Minibinder variants against phosphoribosylglycinamide formyltransferase

The target was phosphoribosylglycinamide formyltransferase from Vagococcus carniphilus, an enzyme of purine biosynthesis. The site lay along its C-terminal helix, the short tail that follows, and a neighbouring strand. All structures here were modelled, and every effect on binding is a computed estimate that has not been checked by experiment.

Target sequence: MRFAVFASGNGSNFEAILKAVKRNEISAELVCLFSDKSTSYAVQRAKDNGVPYFILEKESKQTKEEYETKLVYLMKKEKVDCVVLAGYMRILGKTFLTAYPNRVINIHPSLLPNFPGKYGIKDAFDRGVKKTGITIHQVDDGIDTGPIIFQKEIETKDFKTLEELEEKIHELEHKYYPIVIEEFVRELMTE

Starting binder, 94 residues: GFKQRFRNYRLAFIRLLGQAESTEENRALFAEAKALIREFERKLNQRVKAQRDGSGAGLALARRLEPELEAVGRQIEAVLAVIERHVAEWKARQ

In silico complex, binder last:
């Protein structure tokens, strides 16, 4: 079982996943980091740790289908079996998801279906909800609507600032995403 | 059958991991459940391979693995039931 991590930004979840692989806590091979942004700090994390990485920026003239066709070719060439989204900001479309059916997992920093989208932590904080958390789910052809695999709930009463809540949410992500990834890859191995 | 039970054990493990209070006792219970689920997986894979082999020896091995899978399955169910009780008790205290 060979997996790739997709990231557009900081890549702190990528780093947590890589540490789990090095500790033999994920029994699949992390073969590369992929980013749609050459400026992604996740790419620097891959470089610093000797992890193969690939960059494919979308050109404004490309359709989503044309871009994803190149991405599918790259992933198939690298013999990637499944994909772990970890701060990847592009919405995967039909071209990619048809090539990797039930092979894509994502993490979102809210208790889905609540607070979908880019600002899940901020939206929950600004709303003043009593509980928030993280959701890990399979990706299908809907935005943040694939089957939920795992949720971890926290109470918000102890966090006075957005930054405190963000720190706690990232802590939960780093702790639980590697565990859920291991169970996801084992499910695929039993197919 | 055993394949569906294996899937159900993994799903229950993940669900309970998200619901349980972070205590040392629960950590130990999850570690035990994980080890048992992995043992169940090993025996399940062994049985599937033995059935596909189809020889007299392969079919005999597959039959011997059935009560072993049942025994490990009962152990998994017992540990998950303890974790479920702990989750229910903790939620009642909230």
């Amino acid at each position: 079982m060979r997996f790739a991590v997709f990231a557009s930004g900081n890549g702190s979840n990528f780093e947590a996943i890589l540490k789990a692989v090095k500790r033999n806590e994920i029994s699949a091979e992390l073969v590369c980091l992929f980013s749609d942004k050459s400026t992604s700090y996740a790419v620097q994390r891959a470089k610093d740790n000797g992890v193969p990485y690939f960059i494919l920026e979308k050109e404004s003239k490309q359709t989503k289908e044309e871009y994803e066709t190149k991405l599918v070719y790259l992933m198939k060439k690298e013999k990637v079996d499944c994909v772990v989204l970890a701060g990847y900001m592009r919405i995967l479309g039909k071209t990619f998801l048809t090539a990797y059916p039930n092979r894509v997992i994502n993490i979102h920093p809210s208790l889905l279906p609540n607070f979908p989208g880019k600002y899940g932590i901020k939206d929950a904080f600004d709303r003043g909800v009593k509980k928030t958390g993280i959701t890990i789910h399979q990706v299908d052809d809907g935005i943040d609507t694939g089957p939920i695999i795992f949720q971890k709930e926290i109470e918000t009463k102890d966090f006075k600032t957005l930054e405190e809540l963000e720190e706690k949410i990232h802590e939960l992500e780093h702790k639980y995403y590697p565990i859920v990834i291991e169970e996801f890859v084992r499910e695929l191995m039993t197919e | 059958g055993f394949k569906q039970r294996f899937r159900n054990y993994r799903l229950a493990f993940i669900r309970l991991l998200g619901q349980a209070e972070s205590t040392e006792e629960n950590r130990a219970l999850f570690a035990e459940a994980k080890a048992l689920i992995r043992e169940f997986e090993r025996k399940l894979n062994q049985r599937v391979k033995a059935q596909r082999d189809g020889s007299g020896a392969g079919l005999a091995l597959a039959r011997r693995l059935e009560p072993e899978l049942e025994a490990v399955g009962r152990q998994i169910e017992a540990v998950l039931a303890v974790i479920e009780r702990h989750v229910a008790e903790w939620k009642a205290r909230q």

The site combined a hydrophobic patch (target I149, F150, Y176, I179 and V180) with a charged stretch of helix (target E182, E183, R186 and E187). From the binder's first helix, I14 and L17 covered the patch, R7 and R10 formed salt bridges with target E187, and F6 rested against target T190. Binder A20 made a backbone hydrogen bond to target K152. From the binder's second helix, R38 paired with target E182 and E41 with target R186. Each step changed the binder that was best so far, called the reference, and was compared with it.

The first step changed R to K at position 38, and the variant was predicted to bind better. The arginine had bridged to target E182 while pressing against the like-charged R186, whereas the lysine held no lasting contact. Elsewhere, binder Q94 gained a hydrogen bond to target K131, and binder F6, R10 and I14 each lost some packing. Relief of repulsion may have helped in this setting, but the contacts gave no clear explanation. This variant became the reference.

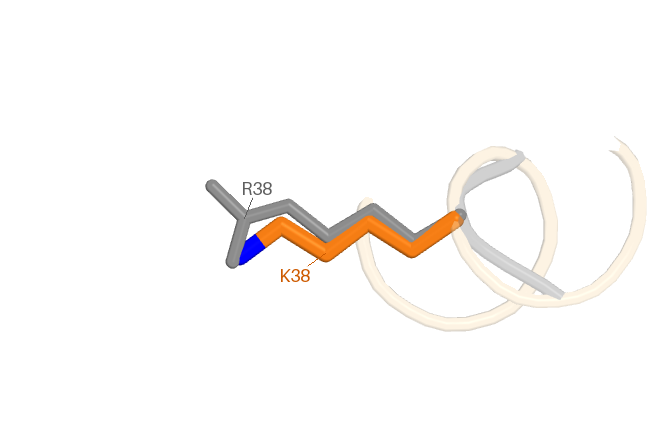
R to K at binder position 38, with the old side chain in gray overlaid on the new in orange; target residues, blue in close-ups, are too distant to appear. These views use one predicted model apiece and draw its polar contacts as dashes; the text follows the consensus of the predictions, so the two can differ.

The second step combined R to T at position 7 with L to P at position 17. Predicted binding was far worse, and the binder could not be placed reliably on the target. In the reference, R7 had paired with target E187, while L17 had lain against target F150, Y176 and I179 and made a backbone hydrogen bond to K152. Proline probably distorted the helix as well as removing that packing, though either change could have done harm. Neither was kept.

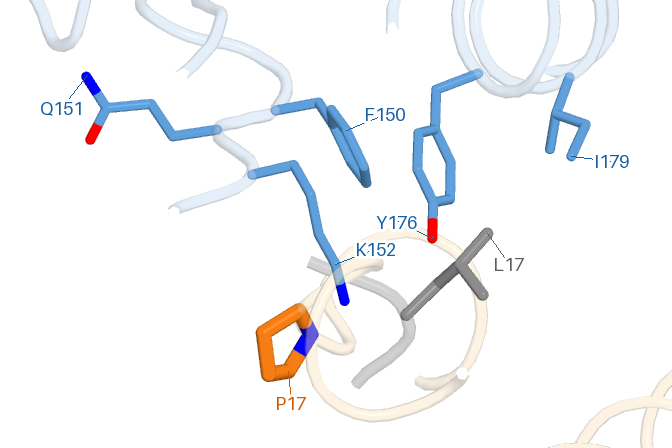
L to P at binder position 17, laid onto the reference pose, with target F150, Q151, K152, Y176 and I179.

Next came L to Y at position 17 and S to Q at position 22, a pair also predicted to bind far worse. Again no dependable placement emerged, and the reference stood. S22, in a binder loop, had only grazed target K152 and Y176, so suspicion fell mainly on the tyrosine, whose larger ring and hydroxyl may not have fitted the hydrophobic surface that held leucine.

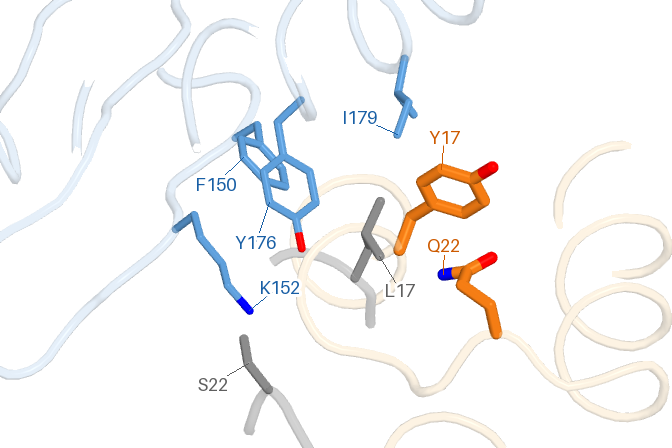
L to Y at binder position 17 and S to Q at position 22, with target F150, K152, Y176 and I179.

Changing K to R at position 49 left predicted binding about the same. This position on the second helix had no stable contact with the target with either side chain, and the change was not adopted.

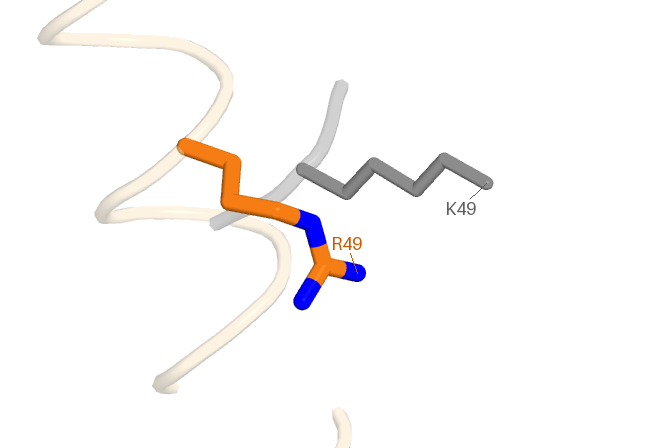
K to R at binder position 49, with no target residue near enough to draw.

The fifth step made R to T at position 7 alone, and the design was predicted to bind far worse. Arginine had lain along target E187 and formed a salt bridge with it, while the short, neutral threonine hardly reached it. Binder I14 gained contact with target V180, but this reference apparently depended on the lost interaction. The change was dropped.

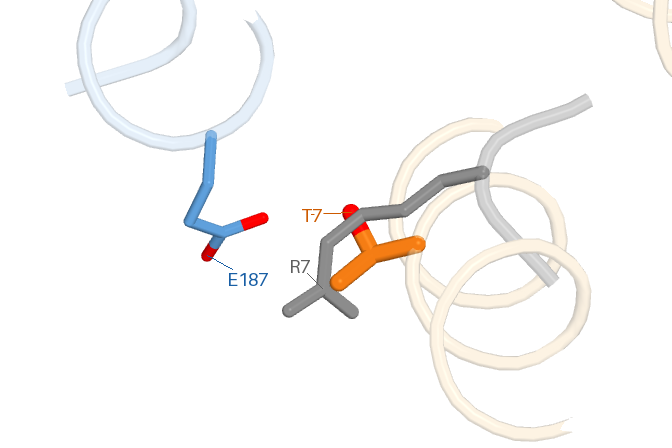
R to T at binder position 7, beside target E187.

With Q to D at position 94, the binder was predicted to bind about as well as before. Its terminal residue gave up the hydrogen bond to target K131 and brought a negative charge near target E155. A mobile chain end may have made both matter little. The reference kept its glutamine.

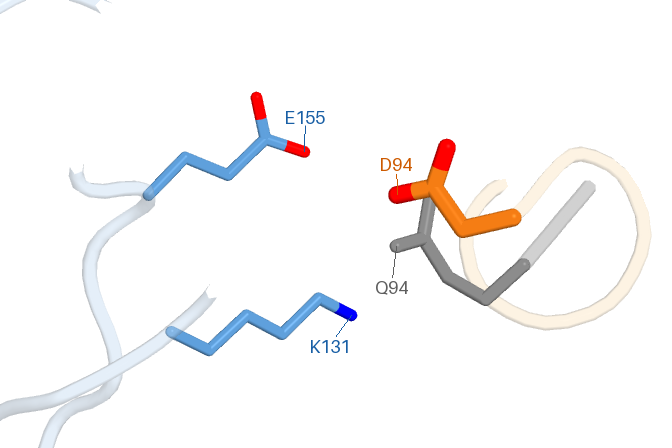
Q to D at binder position 94, with target K131 and E155.

The seventh step brought together I to L at position 14, K to R at position 38 and K to R at position 49, and was predicted to bind better. L14 kept the contacts with target F150 and E183 and added V180. The restored R38 bridged to both E182 and E183 of the target, which may have offset its closeness to R186 better than in the starting design. R49 still made no lasting contact. Binder F6, R10 and E41 gained packing, while polar links to target E183, K152 and K131 were lost. Positions 14 and 38 were plausible contributors, but neither was isolated here. All three changes were carried forward.

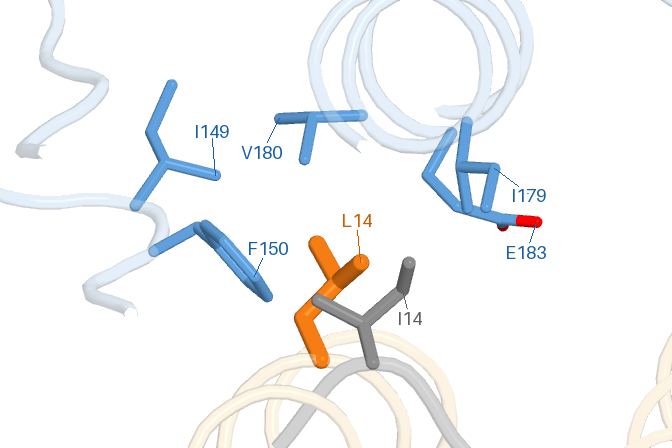
I to L at binder position 14, among target I149, F150, I179, V180 and E183.

K to R at position 3 made little difference to predicted binding. The lysine had brushed target T190 and E191, and the arginine formed a hydrogen bond to the backbone of T190. Such a bond at the rim of an interface competes with water and may have been worth little. The lysine stayed.

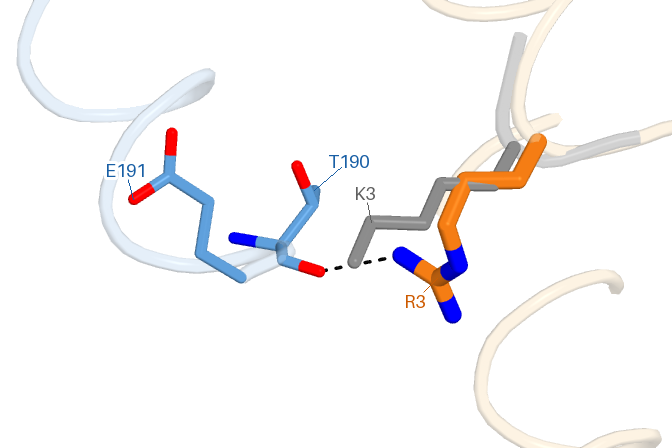
K to R at binder position 3, with target T190 and E191.

The ninth step, L to H at position 44, gave a variant predicted to bind better. Leucine had not engaged the target, and histidine only skimmed target T190 and E191. However, neighbouring binder N45 now lay against target E191 and hydrogen-bonded to its backbone, and binder R10 regained its salt bridge with target E183, while binder A20 lost its bond to target K152. The benefit seemed indirect, perhaps a better seating of the second helix against the target's tail. This became the reference.

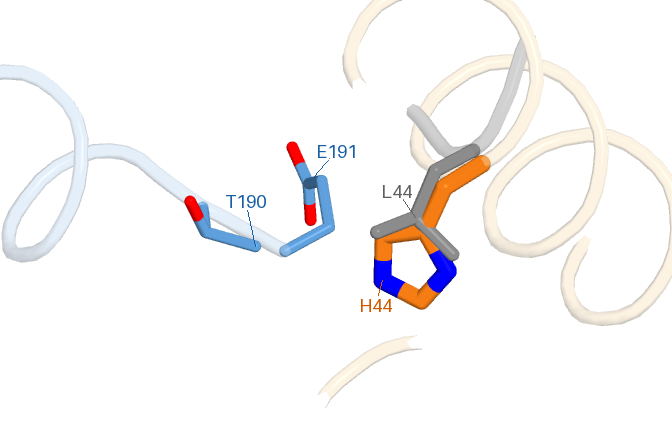
L to H at binder position 44, near target T190 and E191.

After R to N at position 10, predicted binding was essentially unchanged. The arginine had lain across target E183, R186 and E187, with salt bridges to both glutamates. Asparagine kept only a glancing contact with E183, and binder K3 lost its packing against target T190. The contacts did not explain why these losses were tolerated. The reference retained R10.

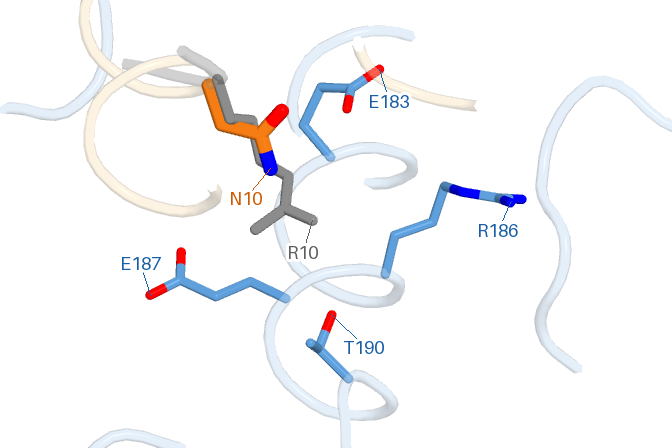
R to N at binder position 10, with target E183, R186, E187 and T190.

The eleventh step changed R to K at position 7, N to S at position 45 and Q to R at position 94, and was predicted to bind much like the reference. K7 still lay against target E187 but made no salt bridge. S45 let go of target E191, and a salt bridge that binder R49 had by then formed with E191 also disappeared. R94 paired with target E153 and E155, though close to the positive K131. Gains and losses may have cancelled, and none of the changes was kept.

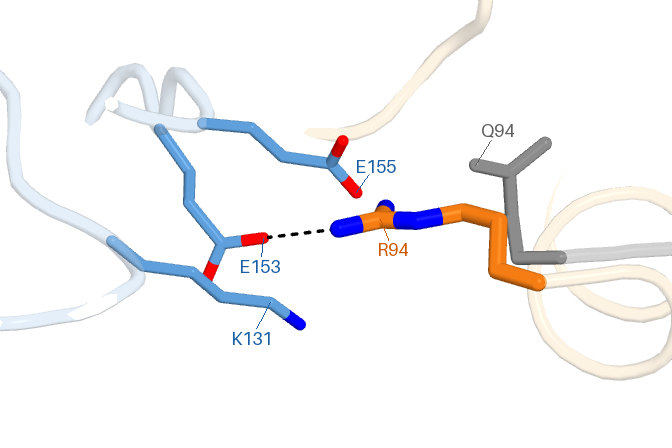
Q to R at binder position 94, with target K131, E153 and E155.

R to T at position 7 was then paired with F to W at position 13, and this variant was predicted to bind better. T7 lacked arginine's salt bridge but this time sat against target E187 and hydrogen-bonded to it. Where F13 had scarcely met target E183, the larger tryptophan covered both I179 and E183. Binder K3 also gained a hydrogen bond to the backbone of target T190. Since threonine alone had fared badly, tryptophan was the likelier source of the gain, although the reference had changed in between. Both changes were carried forward.

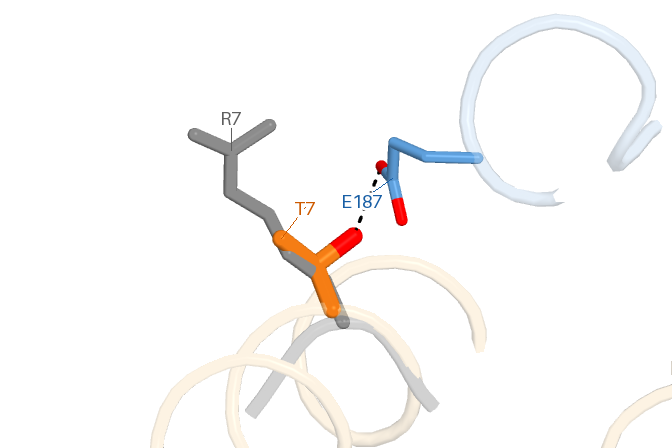
R to T at binder position 7, with target E187.

The thirteenth step changed F to L at position 6, and better binding was predicted. Both side chains rested on target T190. With leucine, binder R10 gained hydrogen bonds to target T190 and the backbone of R186, and binder R49 settled against target E191. Binder K3 lost its hydrogen bond, and R10 its packing against target E183. The smaller side chain may have let its neighbours fit the end of the target helix more closely. The variant became the reference.

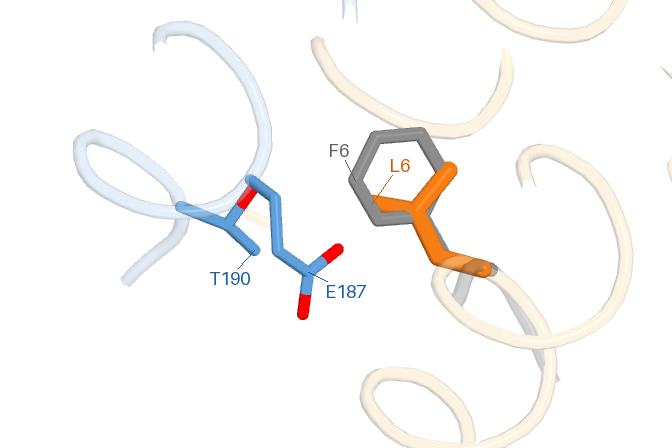
F to L at binder position 6, with target E187 and T190.

L to K at position 14 produced a design predicted to bind far worse. Lysine stayed in touch with target E183 but lost leucine's contacts with F150 and V180. A charged group was probably costly on this hydrophobic patch, even with a glutamate nearby, and the leucine remained.

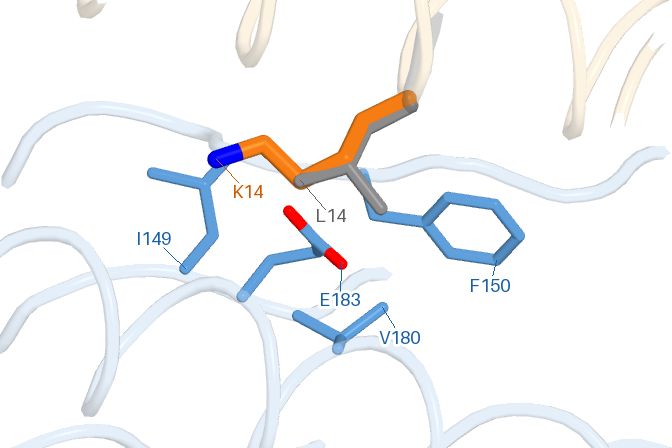
L to K at binder position 14, with target I149, F150, V180 and E183.

The fifteenth step combined T to S at position 7, A to R at position 28 and L to R at position 59, with no appreciable shift in predicted binding. Serine preserved the hydrogen bond to target E187 without threonine's packing, suggesting that the methyl group mattered little. Positions 28 and 59, on the second and third helices, did not engage the target before or after. The reference was unchanged.

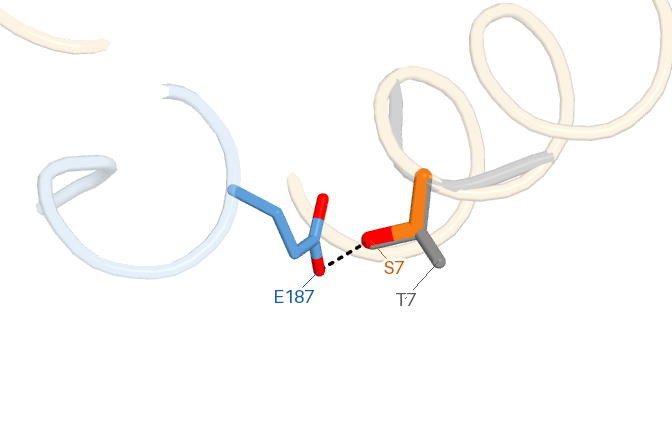
T to S at binder position 7, beside target E187.

The sixteenth step changed L to H at position 6, W to N at position 13 and N to R at position 45, and the result was predicted to bind far worse. H6 made only faint contact with target T190, N13 lost target I179 and E183, and R45 lost target E191. Binder R10 also lost its hydrogen bonds, and binder L14 its contact with target V180. New contacts, including a salt bridge from binder K3 to target E187, apparently did not compensate. The damage could not be assigned to one change, and all three were discarded.

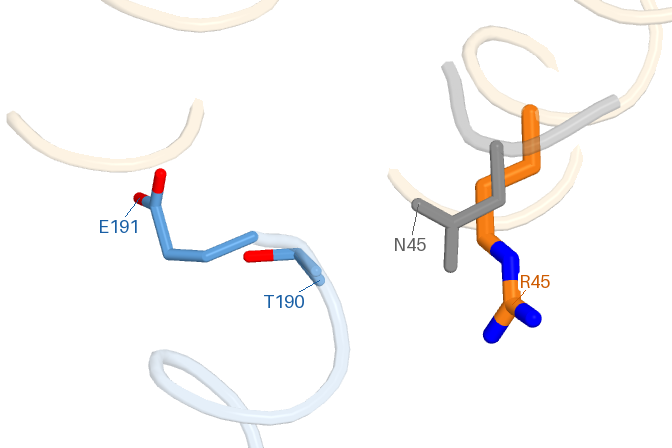
N to R at binder position 45, with target T190 and E191.

The best design overall came from the thirteenth step and was predicted to bind far better than the start, with a confidently modelled interface. It differed from the start in carrying L6, T7, W13, L14, H44 and R49.

Final sequence: GFKQRLTNYRLAWLRLLGQAESTEENRALFAEAKALIREFERKHNQRVRAQRDGSGAGLALARRLEPELEAVGRQIEAVLAVIERHVAEWKARQ

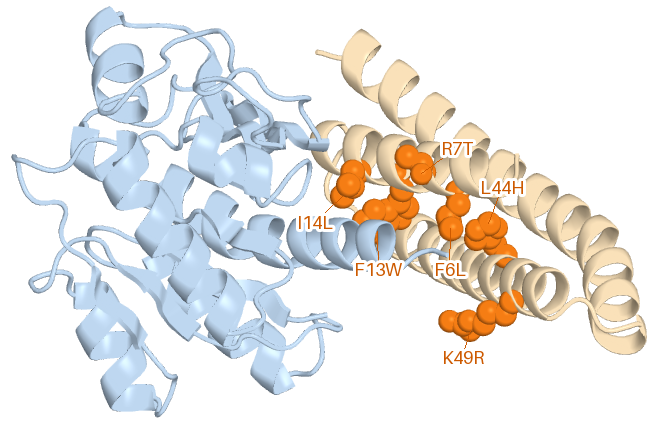
The whole final complex, with the target in pale blue, the binder in pale orange and the side chains that differ from the start as orange spheres.

The predictions favored a binder helix that laid hydrophobic side chains over target F150, Y176, I179 and V180, with leucines at positions 14 and 17 and tryptophan at 13. At binder position 6, leucine was preferred to phenylalanine against target T190. Around this core, the best design met the target's glutamates with basic or hydrogen-bonding groups: R38 for E182 and E183, T7 and R10 for E187, and N45, R49 and R52 for E191, with H44 apparently helping indirectly. Binder E41 answered the positive target R186. Individual salt bridges varied in value, since binder R10 could be replaced with little effect, while a small hydroxyl side chain at position 7 was tolerated only in later designs that included W13. Changes at the binder's ends or away from the interface brought little. The predictions argued against a positive charge at position 14 and, from combined changes only, against proline or tyrosine at 17 and against losing the packing at 6, 13 and 45 together.